Mutating an antibody Fv against a DUF1858 domain-containing protein

A helical phenylalanine, surrounded by side chains from both antibody chains, stands out in the modelled binding site on this DUF1858 domain-containing protein from a Candidatus Bathyarchaeota archaeon.

Target sequence: MSKEKITENTTLEEILKHPETSSVLVKHGIYCPTCPYARFEMAMLKISDVARSYGANLDVLLKELNEAVEKGQ

Starting Fv: VH: EVQLVQSGAEVKKPGASVKVSCKASGFSSKDKYTHWVRQRPGQGLEWIGWIDLSDGETMFDPKFQGKARITVDASISTAYLELSRLRSDDTAVYYCSRNSFSYWGQGTLVTVSS VL: AVVMTQTPLSLPVTLGQPASISCKSSQSLDHGRPPPHLNWFQQRPGQSPKRLIYLVFILDSGVPDRFSGSGSGTDFTLKISRVEAEDLGVYYCWQSFDDIPTFGQGTKLEIK

In silico complex, binder last:
């Protein structure tokens, strides 16, 4: 059940494998139930690039994503 | 050290098939999509399809459905594009690409002429 | 399918001058949320394509900062602030809005 920490280089696909991250992403304006990226892009898109594109605060986003994953363990 | 190396040029007659290879080296296991793109003489780029290296699933542009087949041999880190029932307008350079198009093979010229 | 239209198709420039290439899509690439699925590729003579820019404005690794991308909706632009000799080639815009990517027809950058 233990997973690597989510970092600026973690891909959107990897993040979305944790169902608890979806609400965190939406809170930061990253609405991924209707996420507009092709599957092959989601596999290679880093959360840092996604955060930059959506104007999200990367440091806060990473902290909240990791907290959500920790609680879901 | 990341590279994609494709097989050499092919000359085929109409009606034949061709199989182009794309050998990958230096890629992370997280990079699981190989794409194929063609470029006909004097024309732009056309996406053909991809293969998901983790499970062998494929997706194609509808114009290539039934014409193209994409496979992988994981033991030698090689993806393949097979084109069937070749026509003269299939003459093109065929590229493989990985990591969401940030790495490209050198291209393989397939010439179809009688 | 989404049609990508580039202008101009041929762009002669003098070294050191700026260059600008337009790409228009047949439908909005903004799905109510930026960024659009819009990339730029460079193809030098006799070479494979190279990704320059992804997600409209993010420079790929190793791409010089004289390249920039901008735009939204249906209108997108690639700019080169000072053209250098190695910039010769064809530039393609590209989208993957509906999982079936399409390329623009290309813009040939010619240095005189």

Numbering runs sequentially along each chain. All structures here are predictions, and each mutation's effect is inferred from the computed interface rather than measured.

That phenylalanine, target Phe40, initially meets heavy-chain Tyr33, His35, Trp50 and Phe101 and light-chain Trp94, Ser96 and Pro101. Each mutant is built on and compared with the incumbent, the best design so far.

Problem: Is predicted binding gained or reduced with heavy-chain D31S and light-chain R33K/H37S/F57S?

Solution: Reduced. In the starting design, heavy-chain Asp31 rests against target Met44, while light-chain His37 and Phe57 meet target Tyr37 and Arg52. Serines may be too small to replace them, but the mutant has no reliable pose to confirm this.

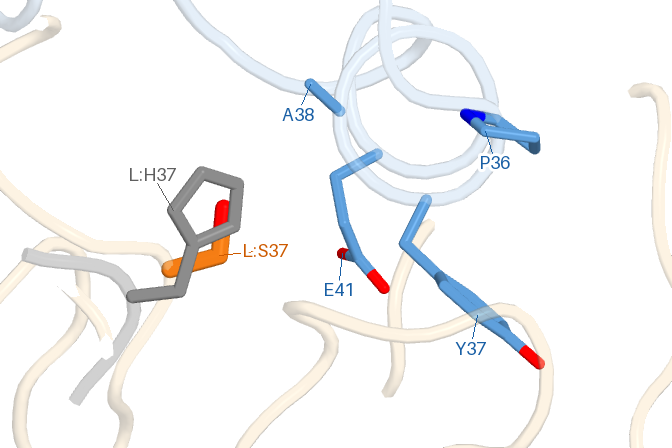
Light-chain H37S, with the old side chain gray, the new one orange, and target Pro36, Tyr37, Ala38 and Glu41 blue. The close-ups each come from a single predicted structure, whose polar contacts are dashed; some don't hold up in repeat predictions, and the text doesn't count them.

Problem: In brief, what is the expected effect of heavy-chain Y33L/W50Y/S100T and light-chain N39R?

Solution: They are expected to diminish binding. Heavy-chain Tyr33 and Trp50 both cover target Arg39 and Phe40, so shrinking them may loosen the central packing. Light-chain N39R also adds charge at a position with no steady target contact. The mutant's placement is uncertain, as is the cause.

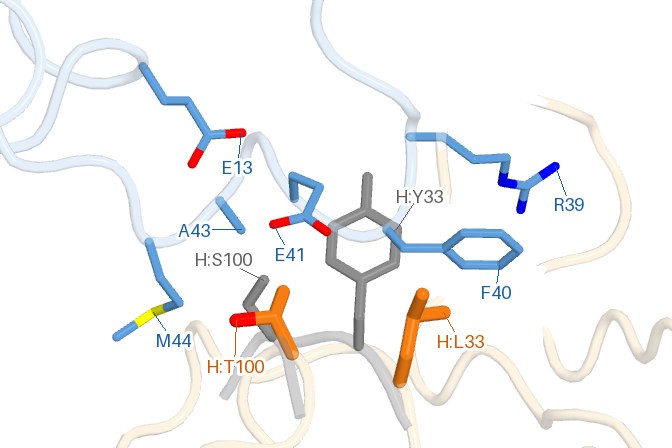
Heavy-chain Y33L/S100T with target Arg39, Phe40, Glu41 and Met44.

Problem: Is the mutant with heavy-chain Y33F and light-chain D30E a weaker or stronger partner for the target?

Solution: Apparently neither, as modelled, so the incumbent stays. Without its hydroxyl, the heavy-chain ring still meets target Arg39 and Phe40 and adds Ala43, though heavy-chain Trp50 loses target Phe40. Neither acid at light-chain position 30 touches the target consistently.

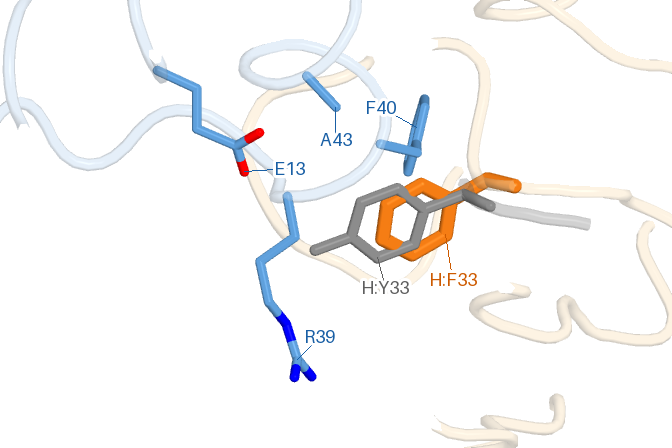
Heavy-chain Y33F with target Glu13, Arg39, Phe40 and Ala43.

Problem: Say whether heavy-chain H35D with light-chain N39L hurts or helps predicted binding.

Solution: It hurts. Heavy-chain His35, in CDR-H1, lies against target Phe40, and a carboxylate is probably a poor neighbour for that nonpolar ring. No dependable pose emerges, and the light-chain mutation could also contribute indirectly.

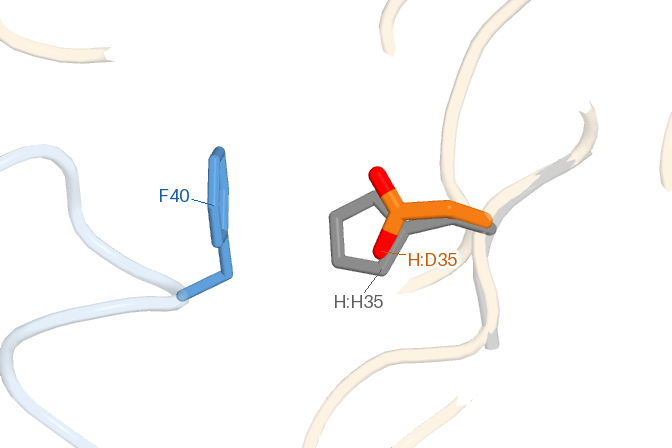
Heavy-chain H35D, laid onto the incumbent's pose, with target Phe40.

Problem: Predict the consequence of heavy-chain K32R/Y33F/G56D/S100N for target engagement.

Solution: Stronger engagement is predicted, and this mutant becomes the incumbent. Heavy-chain Asn100, in CDR-H3, settles against target Met44, which serine only grazes. Heavy-chain Arg32 keeps the salt bridge to target Glu13, though it nears the like charge of target Arg39. Heavy-chain Phe33 adds target Ala43, and heavy-chain Asp56 makes no lasting contact.

Elsewhere, heavy-chain Asp55 gains a salt bridge to target Arg39, while heavy-chain Lys30 loses its bridge to target Glu14. No single mutation can take the credit.

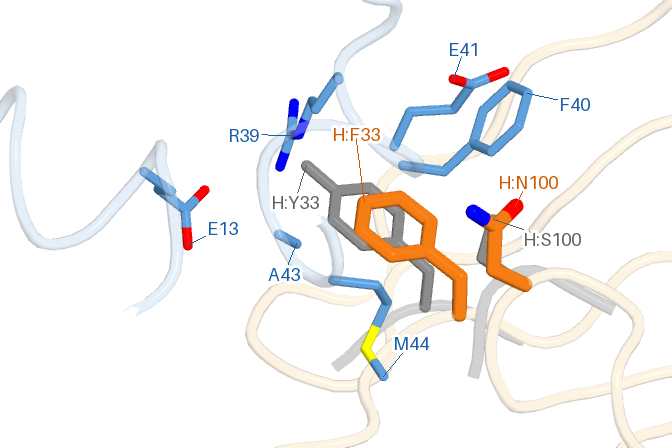
Heavy-chain Y33F/S100N with target Arg39, Phe40, Glu41, Ala43 and Met44.

Problem: Would the light-chain L55F mutant be a stronger or weaker candidate for binding?

Solution: Weaker, the prediction suggests. Light-chain Leu55, in CDR-L2, fits against target Leu45 and Asp49. Phenylalanine is also hydrophobic, so its larger, rigid ring may be the difficulty, though the mutant cannot be placed reliably.

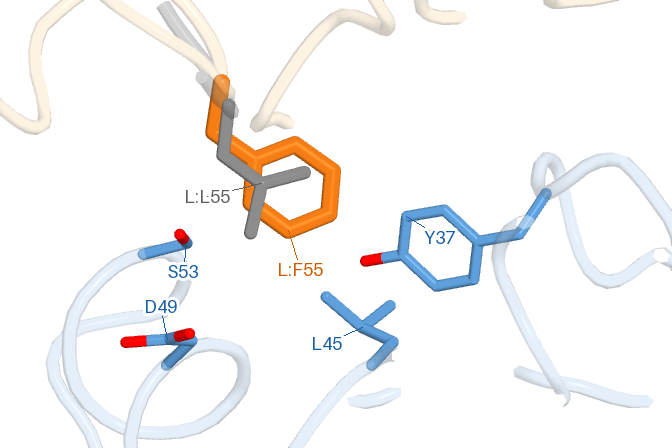
Light-chain L55F with target Tyr37, Leu45, Asp49 and Ser53.

Problem: Is computed binding gained or reduced with heavy-chain R32N/D52N and light-chain R33Y/F57G?

Solution: Greatly reduced, with no trustworthy pose. Neutral asparagines cannot keep the salt bridges from heavy-chain Arg32 and Asp52 to target Glu13 and Arg39. The light chain also gives up an arginine lying against target Tyr31 and a ring against target Ser53. Any of these losses could matter.

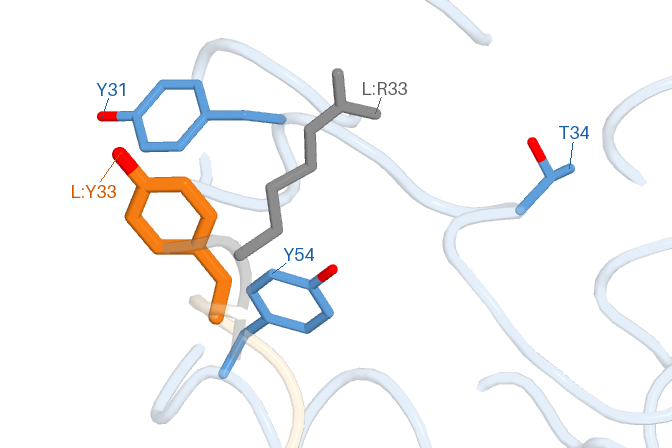
Light-chain R33Y with target Tyr31, Thr34 and Tyr54.

Problem: What is the expected effect of heavy-chain S102L and light-chain V56L on binding?

Solution: They are expected to enhance it, and both enter the incumbent. Neither position holds a target contact before or after, so the larger side chains may act by adjusting CDR-H3 and CDR-L2. Heavy-chain Lys30 regains its salt bridge to target Glu14, and heavy-chain Asp31 and Asn99 meet target Met44. Target Arg39 is no longer close to the like charge of heavy-chain Arg32, but loses its bridges to heavy-chain Asp52 and Asp55.

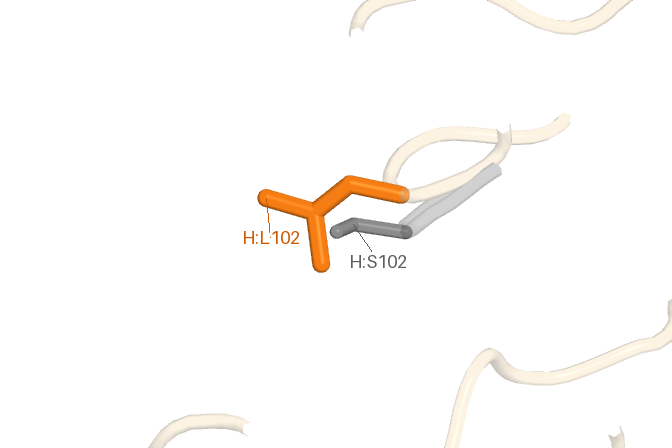
Heavy-chain S102L, with no target residue near enough to draw.

Problem: Is the mutant with heavy-chain H35Y and light-chain R33Q/F97L/D99W a weaker or stronger partner?

Solution: Far weaker, it appears from the prediction. Light-chain Asp99, in CDR-L3, holds target Arg39 by a salt bridge and a hydrogen bond to its backbone, and tryptophan has no carboxylate to do this. Heavy-chain Tyr35 may crowd target Phe40, and light-chain Gln33 may fall short of target Tyr31 and Tyr54. Without a settled pose, these remain inferences.

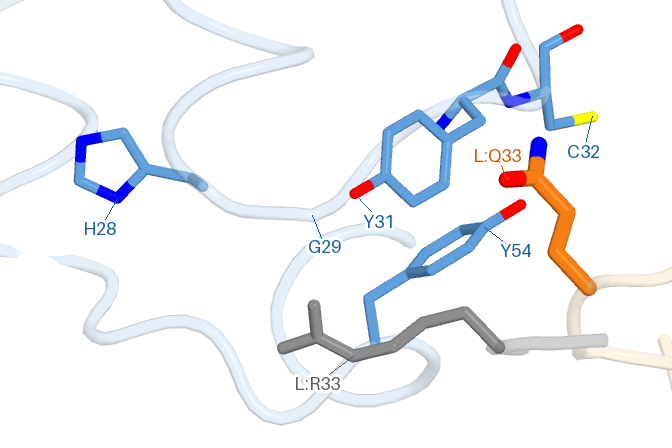
Light-chain R33Q with target Gly29, Tyr31, Cys32 and Tyr54.

Problem: Say whether heavy-chain F33Y/N100S with light-chain F57S/I58F hurts or helps modelled binding.

Solution: It hurts greatly, leaving the pose unresolved. The heavy-chain mutations restore starting residues, giving up the asparagine now lying against target Phe40 and Glu41. Light-chain F57S removes a ring from target Arg52, while light-chain I58F adds bulk beside target Asp49 and Arg52. Their shares cannot be separated.

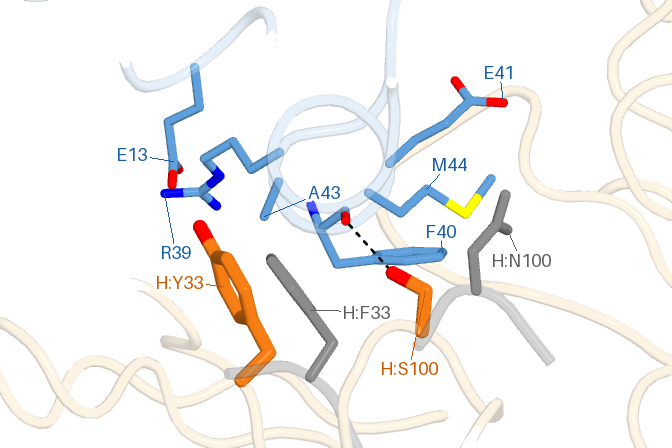
Heavy-chain F33Y/N100S with target Arg39, Phe40, Glu41 and Ala43.

Problem: Predict the consequence of heavy-chain D31V and light-chain F57E for target engagement.

Solution: Much weaker engagement is expected. Heavy-chain Asp31 touches target Met44, and light-chain Phe57 lies against target Arg52. Valine beside methionine and glutamate beside arginine both sound reasonable, yet no convincing pose results. Perhaps target Arg52 needs a broad packing surface more than an opposite charge, although the valine could equally be responsible.

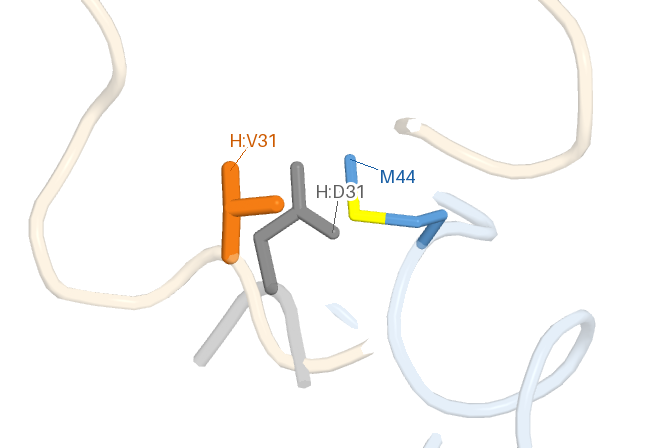
Heavy-chain D31V with target Met44.

Problem: Would heavy-chain N100Y with light-chain H37W make a stronger or weaker candidate?

Solution: Neither; predicted binding seems equivalent, and the incumbent stays. Heavy-chain Tyr100 adds target Leu45 and a hydrogen bond to target Glu41. Light-chain Trp37 reaches target Leu45, Val50 and Tyr54, trading histidine's hydrogen bonds to target Pro36 and Glu41 for one to Ser53. Losses elsewhere, including the salt bridge from light-chain Asp99 to target Arg39, may offset the extra packing.

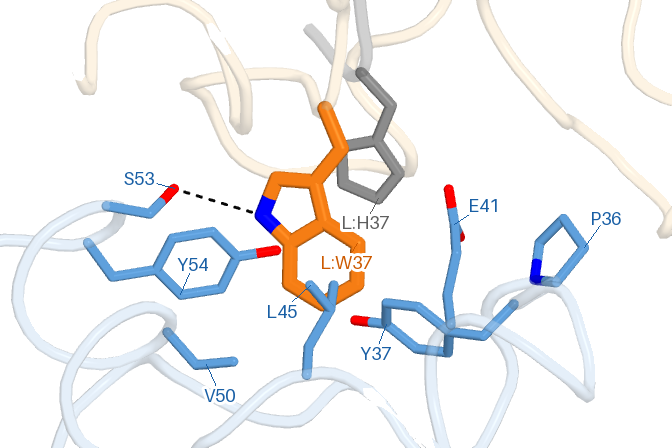
Light-chain H37W with target Tyr37, Glu41, Leu45, Val50, Ser53 and Tyr54.

Problem: Is predicted binding gained or reduced with light-chain L55K?

Solution: Sharply reduced, with no secure pose. In this incumbent, light-chain Leu55 sits against target Tyr37 and Leu45, where burying a charge would probably be costly. Together with light-chain L55F, this suggests that the position needs both nonpolar character and a leucine-like shape.

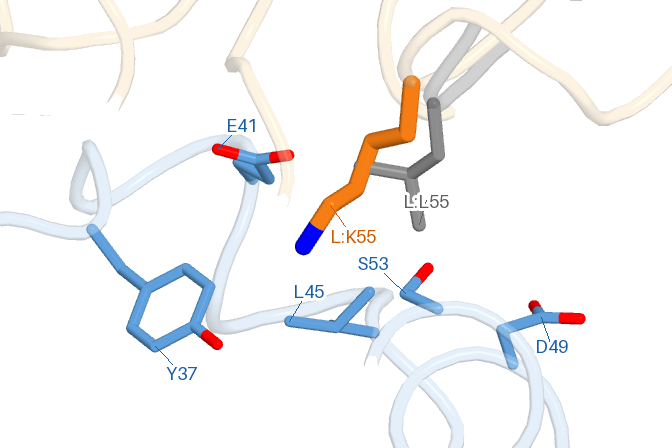
Light-chain L55K with target Tyr37, Glu41, Leu45 and Asp49.

Problem: Briefly, what effect is expected from heavy-chain F33G and light-chain R33M/P34G/S96A?

Solution: Binding is expected to diminish greatly. The heavy chain loses the ring covering target Arg39, Phe40 and Ala43. Light-chain Arg33 and Ser96, which hydrogen-bond to the target's Tyr54 backbone and to its Glu41, become nonpolar, and replacing proline with glycine may loosen CDR-L1. The pose is too uncertain to show which matters most.

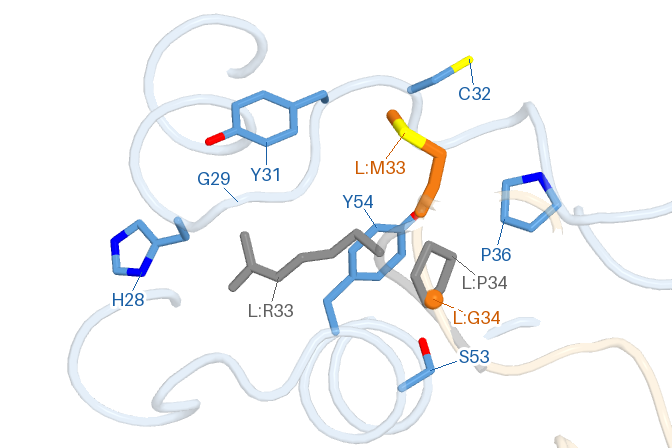
Light-chain R33M/P34G with target Tyr31, Cys32, Ser53 and Tyr54.

Problem: Is the light-chain P36Y mutant a weaker or stronger partner for the target?

Solution: Much stronger, as modelled, and it becomes the incumbent. Neither proline nor tyrosine here makes a steady target contact, so direct packing does not explain the gain. Nearby, light-chain His31 gains contact with target Tyr37, while light-chain His37 stops packing against target Pro36. Removing proline's backbone constraint may let CDR-L1 sit more favorably.

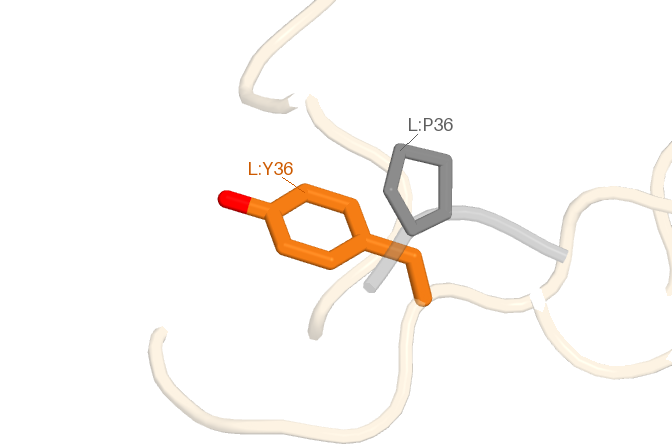
Light-chain P36Y, with no target residue close enough to show.

The best design overall carries heavy-chain K32R/Y33F/G56D/S100N/S102L and light-chain P36Y/V56L. Its interface is confidently modelled, and its predicted binding is far better than that of the starting Fv.

Final Fv: VH: EVQLVQSGAEVKKPGASVKVSCKASGFSSKDRFTHWVRQRPGQGLEWIGWIDLSDDETMFDPKFQGKARITVDASISTAYLELSRLRSDDTAVYYCSRNNFLYWGQGTLVTVSS VL: AVVMTQTPLSLPVTLGQPASISCKSSQSLDHGRPPYHLNWFQQRPGQSPKRLIYLLFILDSGVPDRFSGSGSGTDFTLKISRVEAEDLGVYYCWQSFDDIPTFGQGTKLEIK

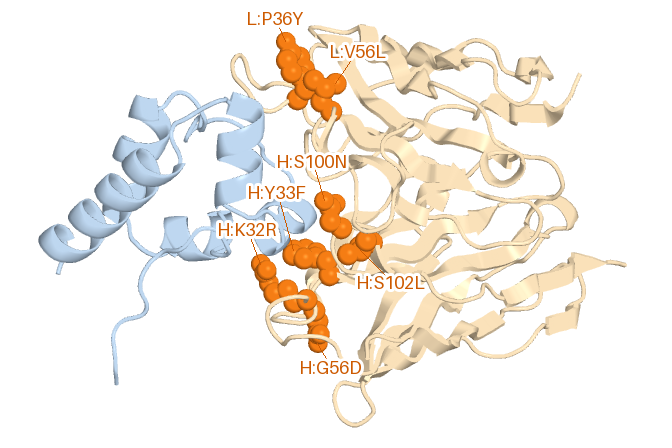
The final complex, with the target pale blue, the binder pale orange and side chains that differ from the start as orange spheres.

The predictions favor a ring-rich enclosure for target Phe40, built from heavy-chain Phe33, His35, Trp50 and Phe101 and light-chain Pro101, with tyrosine also tolerated at heavy-chain position 33. Complementary charges surround it: heavy-chain Glu57 and light-chain Asp99 face target Arg39, and heavy-chain Lys30 and Arg32 face target Glu14 and Glu13. Light-chain His37 and Ser96 supply hydrogen bonds to target Glu41, and the long light-chain Arg33 lies along the target loop around Tyr31.

The clearest preferences, from single mutations, are for light-chain Leu55 beside target Leu45, rather than a ring or a positive charge, and for tyrosine over proline at light-chain position 36. Less certainly, because the mutations come in groups, the predictions argue against replacing light-chain Phe57 or Arg33, altering heavy-chain His35, or removing the ring at heavy-chain position 33. Extra contact alone brings no assured gain, whereas loop positions beside the contacting residues can improve predicted binding without touching the target themselves.